Scientist: How does a nanobody grip a mostly helical surface where greasy side chains lie among charges of both signs? The target is a helix-turn-helix transcriptional regulator from Chitinophaga.

Its sequence is: MKINYSSTLSWLRKRKCYTQQQVADYVHVSRPTYVSWEQNTGDLPLSKMVLLAQLYELSLTQFVNLILAENDIHPAEQAQGEILLMNISKDIAQIKELLSNASQTPPTIE

The starting nanobody, numbered sequentially, is: QVQLQESGGGLVQPGGSLRLSCAASGTIRLEYLAGWYRQAPGKERELVASILFDDSTFYAESVEGRFTISRDNVKNTLYLQMNSLKPEDTAMYYCRDWRDRSWGQGTQVTVSS

Co-folded model of the target and the binder:
Amino acid sequence: MKINYSSTLSWLRKRKCYTQQQVADYVHVSRPTYVSWEQNTGDLPLSKMVLLAQLYELSLTQFVNLILAENDIHPAEQAQGEILLMNISKDIAQIKELLSNASQTPPTIE
Amino acid sequence: QVQLQESGGGLVQPGGSLRLSCAASGTIRLEYLAGWYRQAPGKERELVASILFDDSTFYAESVEGRFTISRDNVKNTLYLQMNSLKPEDTAMYYCRDWRDRSWGQGTQVTVSS
């Protein structure tokens, strides 16, 4: 089953009056790569979904819920998918915390 | 089978007001992300206004301050209040959720003196 996210991306971008280049710059990809996501011809990596959610001031769960609803996922399947995405979001939050600590002097522990 | 039904269009003089309504069937939900598009003859369709699940709104620059989008999630109905109408607002107006892949018939708004 292919997951479509093109409408979610396009509507969110237009609501902020961003160009495709501006979004591509924010998520650190080329404009053609971003355009492929809006056309649903390229794969949107999970790491870039995190950045897109941040750009649009949504939680990752809220952002993914729009994508799931775009695909008419049933409430029971949506609940299972939300549980899986919550676990992934938790892991991403831990990774982001570890990366932030790695870019800083380690905390002094007394 | 019509899942989105736009209404409330008509002929109005410049400076007038209209209120558009969009009734959605039980299989269409406007609670996530929905909005209004318009298409004037010979022009591309444009997003006029949208409303997100947190009730935050967007308006195209050409209509900001004059149009107001609102939603009633209990009635599954979307509204567009259009004030201070101008001839350039003349278009067919369409209600959509963000995932709808087909266009309905729309409602015609005509502003002429």

Colleague: It has to cover the nonpolar patches without leaving buried charges unpaired. All structures and effects here come from computation, not experiment. Each mutant alters the template, the best nanobody so far.

Scientist: If p.Asp97Gln + p.Trp98Ser were made in CDR3, would binding suffer?

Colleague: Yes, predicted binding suffers badly, and no reliable complex emerges. Asp97 only grazes target Trp11, but Trp98 lies against target Ser7, Thr8, Trp11, Leu66, Ala69 and Glu70. Serine probably cannot fill that space, though either mutation could contribute.

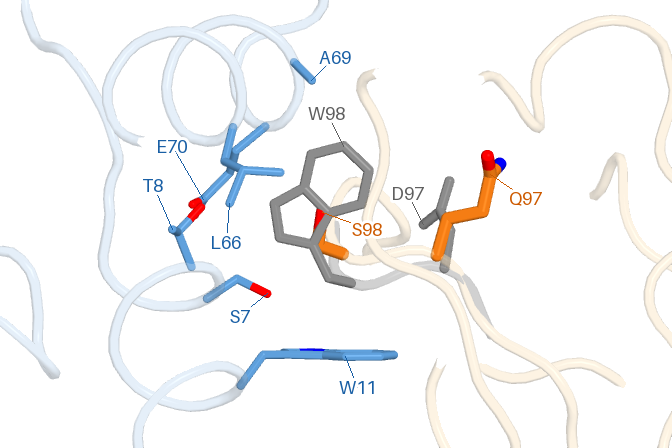
Mutations p.Asp97Gln + p.Trp98Ser near target Thr8, Trp11 and Leu66, with old side chains gray, new ones orange and target residues blue. Here and below, any dashes link polar atoms that lie close in one sampled model; the text goes by what most predictions agree on, which may be fewer bonds.

Scientist: Is complex formation favoured or disfavoured by p.Arg96Lys?

Colleague: Neither, in the prediction, so the template stays. Both side chains rest on target Trp11, suggesting that arginine's guanidinium group is dispensable at this CDR3 position.

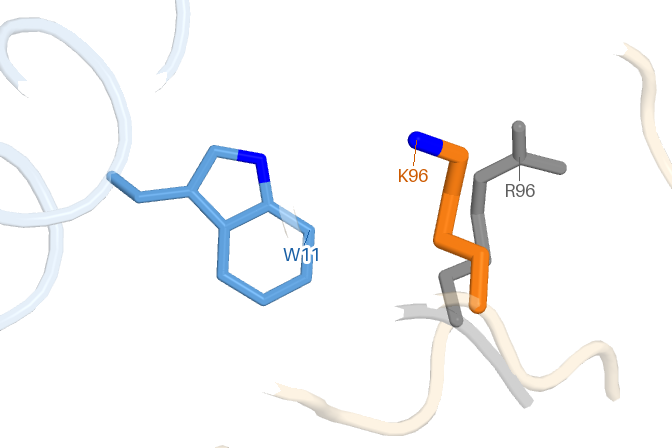
Mutation p.Arg96Lys beside target Trp11.

Scientist: Will p.Tyr32Ala + p.Leu52Thr let the binder engage more strongly?

Colleague: No, far less strongly, the model says, and it finds no dependable pose. Tyr32 in CDR1 covers target Leu66 and Ala69, while Leu52 in CDR2 leans on target Arg15. Shrinking both plausibly removes too much nonpolar surface.

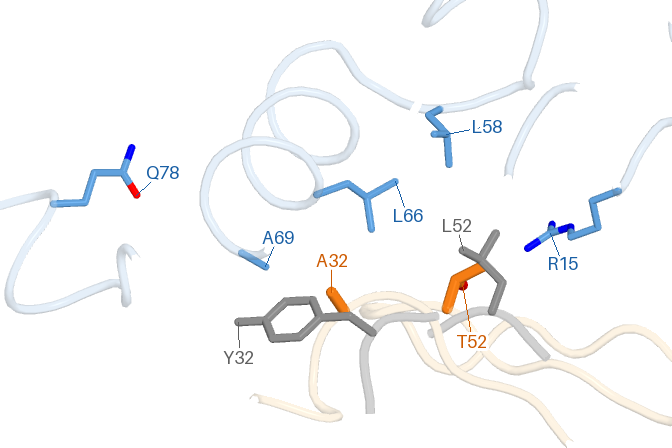
Mutations p.Tyr32Ala + p.Leu52Thr near target Arg15, Leu66 and Ala69.

Scientist: If the template acquires p.Phe58Glu, which way does binding move?

Colleague: Sharply upward, by prediction, and this becomes the template. In CDR2, Phe58 lies against target Arg15 and Cys17. Glutamate keeps the Arg15 contact and forms a salt bridge with target Lys16, so an acid seems to suit this basic stretch better than a ring. Framework Leu47 also reaches target Lys14, while the binder's Leu33 leaves Arg15.

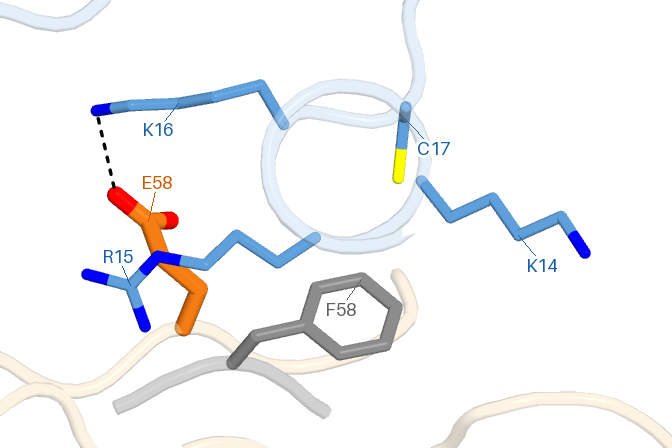
Mutation p.Phe58Glu beside target Lys14, Arg15, Lys16 and Cys17.

Scientist: Suppose p.Ser56Asp + p.Trp98His were introduced. What would happen?

Colleague: Predicted binding improves, and both are carried forward. Ser56 in CDR2 hydrogen-bonds to target Arg15; aspartate offers a salt bridge and a backbone hydrogen bond. His98 gives up tryptophan's contacts with target Ala69 and Glu70, but stays against Thr8 and Trp11 and hydrogen-bonds to the backbone of Leu66. The new charge pair is an appealing explanation, though the two effects cannot be separated.

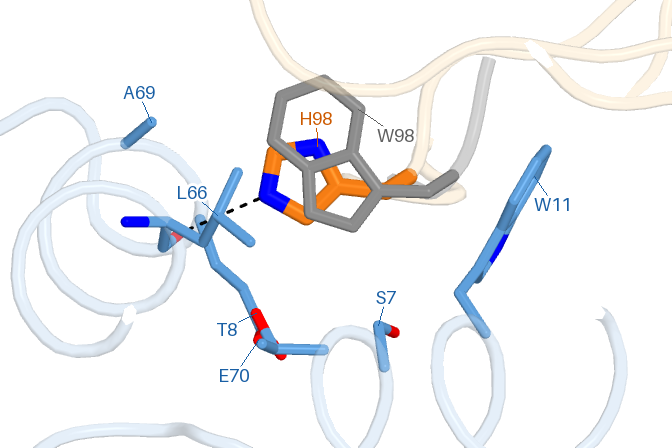
Mutation p.Trp98His among target Thr8, Trp11, Leu66 and Glu70.

Scientist: Would binding suffer with p.Ser50Asn + p.Phe53Arg in CDR2?

Colleague: Yes, severely in the prediction, with no trustworthy pose. Ser50 hydrogen-bonds to target Arg15, and Phe53 sits on target Leu58, Gln62 and Leu66. A charge may fit poorly between those leucines, or asparagine may crowd Arg15.

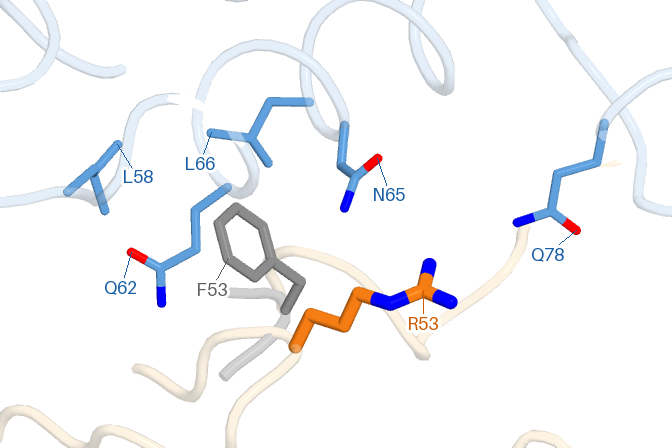
Mutation p.Phe53Arg near target Leu58, Gln62 and Leu66.

Scientist: Is the complex favoured or disfavoured by p.Glu31Phe + p.Thr57Ile?

Colleague: Disfavoured, according to the model. Position 31 in CDR1 has no lasting target contact either way, and position 57 in CDR2 only brushes target Arg15, so local contacts explain little. Farther off, the binder's Asp100 loses its hydrogen bond and packing with target Trp11, which may matter.

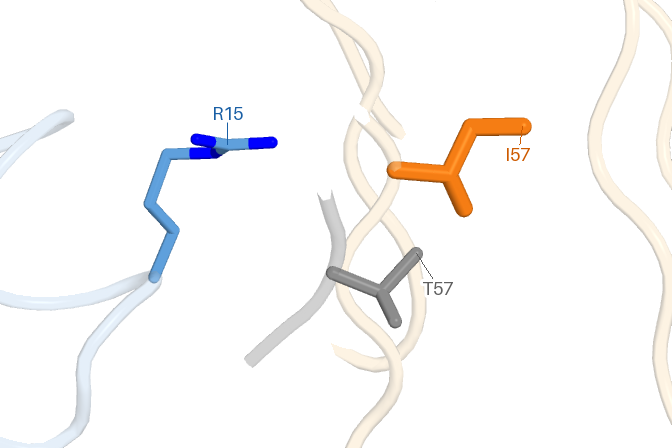
Mutation p.Thr57Ile near target Arg15.

Scientist: Will p.Ile51Val + p.Arg101Gln make engagement stronger?

Colleague: No, it is predicted to weaken. Either residue at CDR2 position 51 hardly meets target Arg15. Arg101 in CDR3, however, hydrogen-bonds to the backbone of target Glu70 and pairs with Asp72. Neutral glutamine does neither, a likely cost at this acidic edge. The binder's Asp100 also lets go of Trp11.

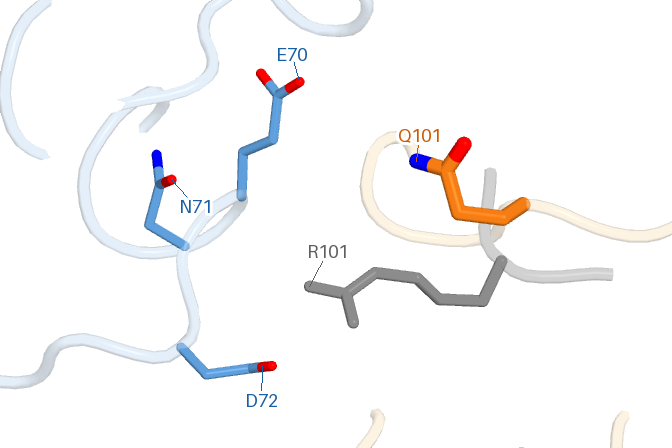
Mutation p.Arg101Gln near target Glu70, Asn71 and Asp72.

Scientist: With p.Leu52Ala + p.Phe53Trp, which direction does binding take?

Colleague: Steeply downward, in the model. Leu52 touches target Leu66 in this template, and alanine loses that contact. Tryptophan meets the same target residues as Phe53, so its bulk buys no new partner and may not offset the gap. Again, the binder's Asp100 leaves target Trp11.

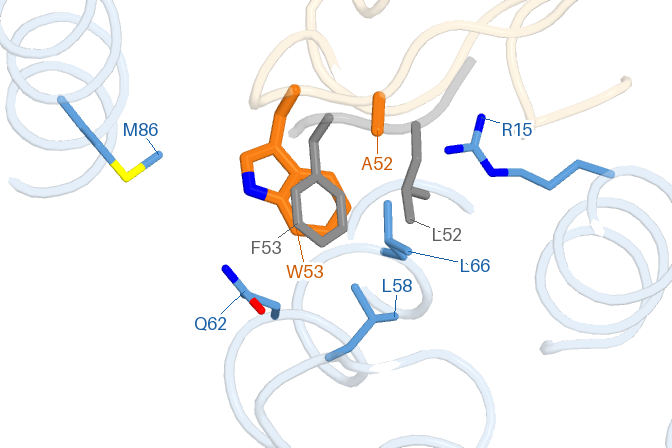
Mutations p.Leu52Ala + p.Phe53Trp near target Arg15, Leu58, Gln62 and Leu66.

Scientist: Suppose we introduce p.Leu52Glu + p.Asp100Ser. What follows?

Colleague: Expected binding falls a long way, and no pose is convincing. Glutamate replaces a nonpolar neighbour of target Leu66 with a charge, while serine replaces the CDR3 aspartate that hydrogen-bonds to target Trp11. Either could be responsible.

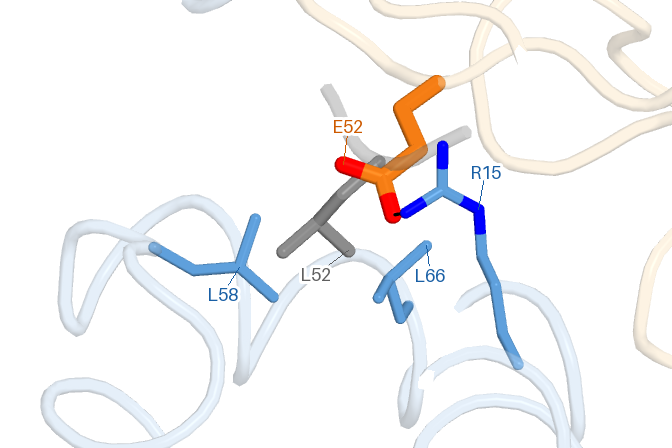
Mutation p.Leu52Glu near target Arg15, Leu58 and Leu66.

Scientist: If p.Arg96Met were made, would binding suffer?

Colleague: No, the prediction holds steady, and the template is unchanged. Methionine lies on target Trp11 as arginine and lysine do, suggesting that a long, flexible chain suffices without the charge.

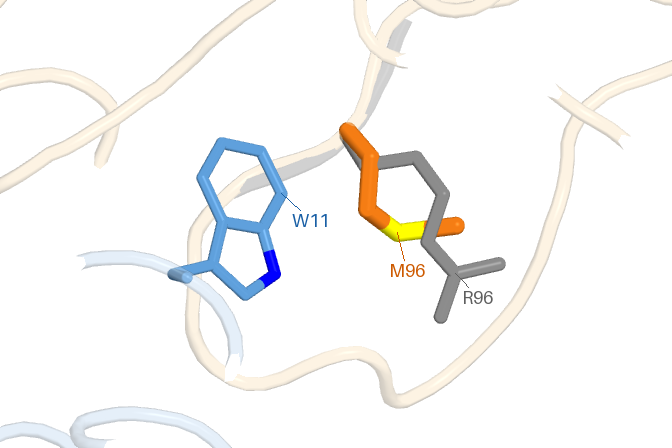
Mutation p.Arg96Met beside target Trp11.

Scientist: Is complex formation favoured or disfavoured by p.Arg96Met + p.Arg99Thr?

Colleague: Favoured, as modelled, and this is the new template. Since p.Arg96Met alone changes little, the gain points to Thr99, at least alongside methionine. It gives up arginine's salt bridge with target Asp72 and contact with Ala69, keeps Glu70, and gains a backbone hydrogen bond to Ser7. The binder's Asp100 now touches Ser7 too, and its Tyr32 regains Leu66. Perhaps the shorter side chain lets CDR3 settle better while Arg101 still pairs with Asp72.

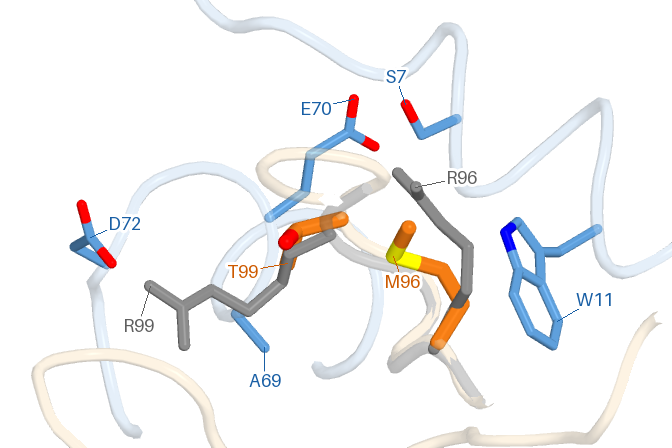
Mutations p.Arg96Met + p.Arg99Thr near target Ser7, Trp11, Glu70 and Asp72.

Scientist: Will p.Ile51Gln + p.His98Met let the binder engage more strongly?

Colleague: No, much less strongly, by prediction. Position 51 stays marginal to the interface. Met98 contacts target Thr8, Trp11 and Leu66 and makes a backbone hydrogen bond to Ser7, but loses histidine's bond to the Leu66 backbone. The binder's Thr99 and Asp100 both leave Ser7. That rearrangement may be costly, or glutamine may unsettle CDR2.

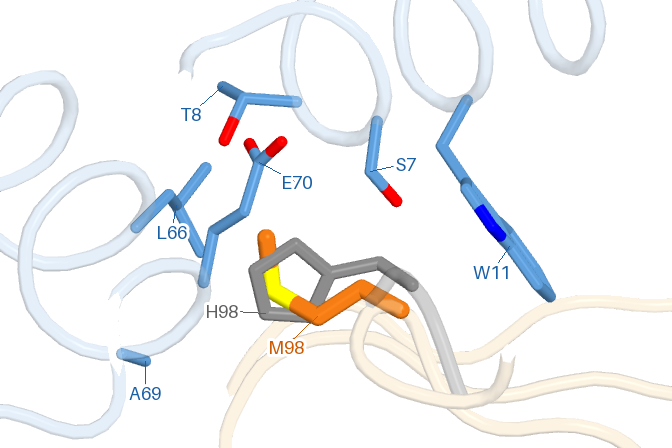
Mutation p.His98Met among target Ser7, Thr8, Trp11 and Leu66.

Scientist: If the template acquires p.Glu58Asp + p.His98Trp, where does binding go?

Colleague: Far downward in the prediction, with no credible complex. Aspartate keeps the charge but is one carbon shorter, perhaps too short to reach target Lys16. Tryptophan replaces the histidine bonded to target Leu66's backbone. Earlier templates accommodate Trp98, but the altered CDR3 may not.

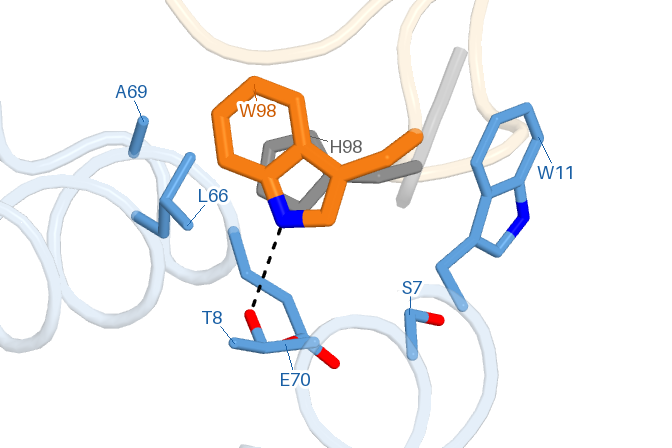
Mutation p.His98Trp near target Thr8, Trp11 and Leu66.

Scientist: Suppose p.Ile51Phe + p.Glu58His were introduced. What then?

Colleague: Modelled binding weakens greatly, and the nanobody docks differently. Glu58's contacts with target Arg15 and Lys16 vanish; His58 lies on target Ile73 instead, which Phe51 just skims. Losing the acid could release the original pose, as could a bulky ring at 51.

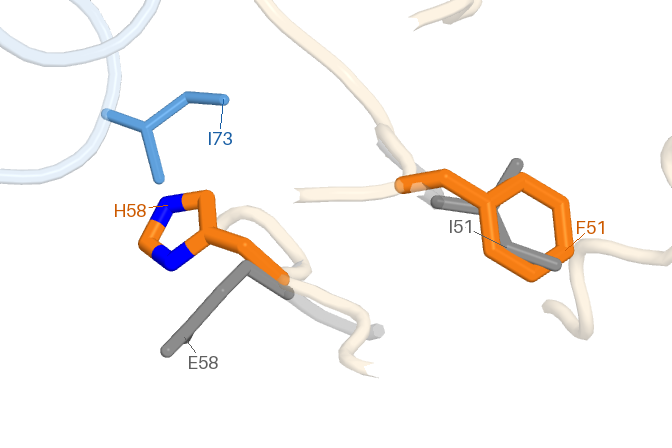
Mutations p.Ile51Phe + p.Glu58His near target Ile73, with the old binder laid onto the new pose.

Scientist: Would p.Phe53Val + p.His98Val make binding suffer?

Colleague: Yes, heavily, the model predicts. Val53 keeps target Gln62 but loses both leucines. Val98 touches target Ala69 and makes a backbone hydrogen bond to Ser7, but abandons Thr8, Trp11 and Leu66. The binder's Tyr32 also loses target His74. Valine seems too short to replace these rings, though their shares are unknown.

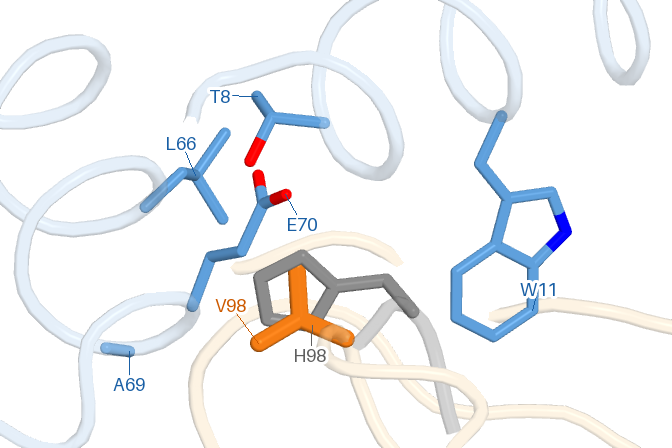
Mutation p.His98Val near target Thr8, Trp11, Leu66 and Ala69.

Scientist: Is the complex favoured or disfavoured by p.Met96Ile + p.Asp100Tyr?

Colleague: Disfavoured, in the prediction. Ile96 still touches target Trp11. Tyr100 keeps contact with target Ser7 and Trp11 but lacks aspartate's hydrogen bond, and the binder's His98 slips off Thr8 and Trp11. The missing bond or the added bulk could explain this, as could isoleucine's branching.

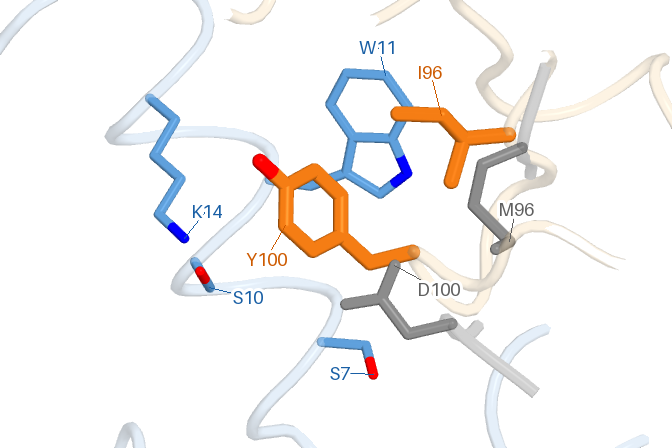
Mutations p.Met96Ile + p.Asp100Tyr near target Ser7 and Trp11.

Scientist: Which design comes out best overall?

Colleague: The one carrying p.Ser56Asp + p.Phe58Glu + p.Arg96Met + p.Trp98His + p.Arg99Thr. It has a confidently modelled interface and is predicted to bind far better than the start.

Its sequence is: QVQLQESGGGLVQPGGSLRLSCAASGTIRLEYLAGWYRQAPGKERELVASILFDDDTEYAESVEGRFTISRDNVKNTLYLQMNSLKPEDTAMYYCMDHTDRSWGQGTQVTVSS

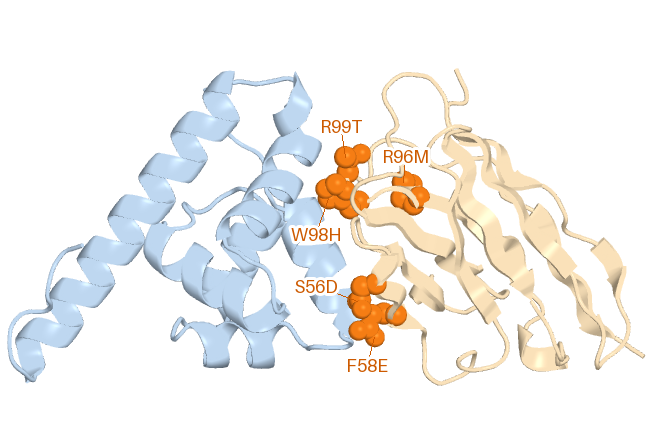
The whole final complex, with the target pale blue, the binder pale orange and side chains that differ from the start as orange spheres.

Scientist: So what does this target want from a binder?

Colleague: The predictions favour acids facing the target's basic stretch: Glu58 for Lys16, the clearest single gain, and Asp56 for Arg15, which the binder's Ser50 also hydrogen-bonds. At the acidic edge, they favour keeping Arg101 for target Asp72, with a small threonine at 99 near target Ser7.

Between these, target Trp11 is surrounded by the binder's Leu33, Tyr37, Leu47, Met96, His98 and Asp100. Position 96 accepts arginine, lysine or methionine, while the best design uses hydrogen-bonding side chains at 98 and 100. The nonpolar patch around target Leu66 appears to want the binder's Tyr32, Leu52 and Phe53.

The predictions argue against shrinking or charging those three, putting a small residue at 98, shortening or removing the acid at 58, and disturbing the bond between Asp100 and target Trp11. Those warnings come from paired mutations, so blame on any single position remains an inference.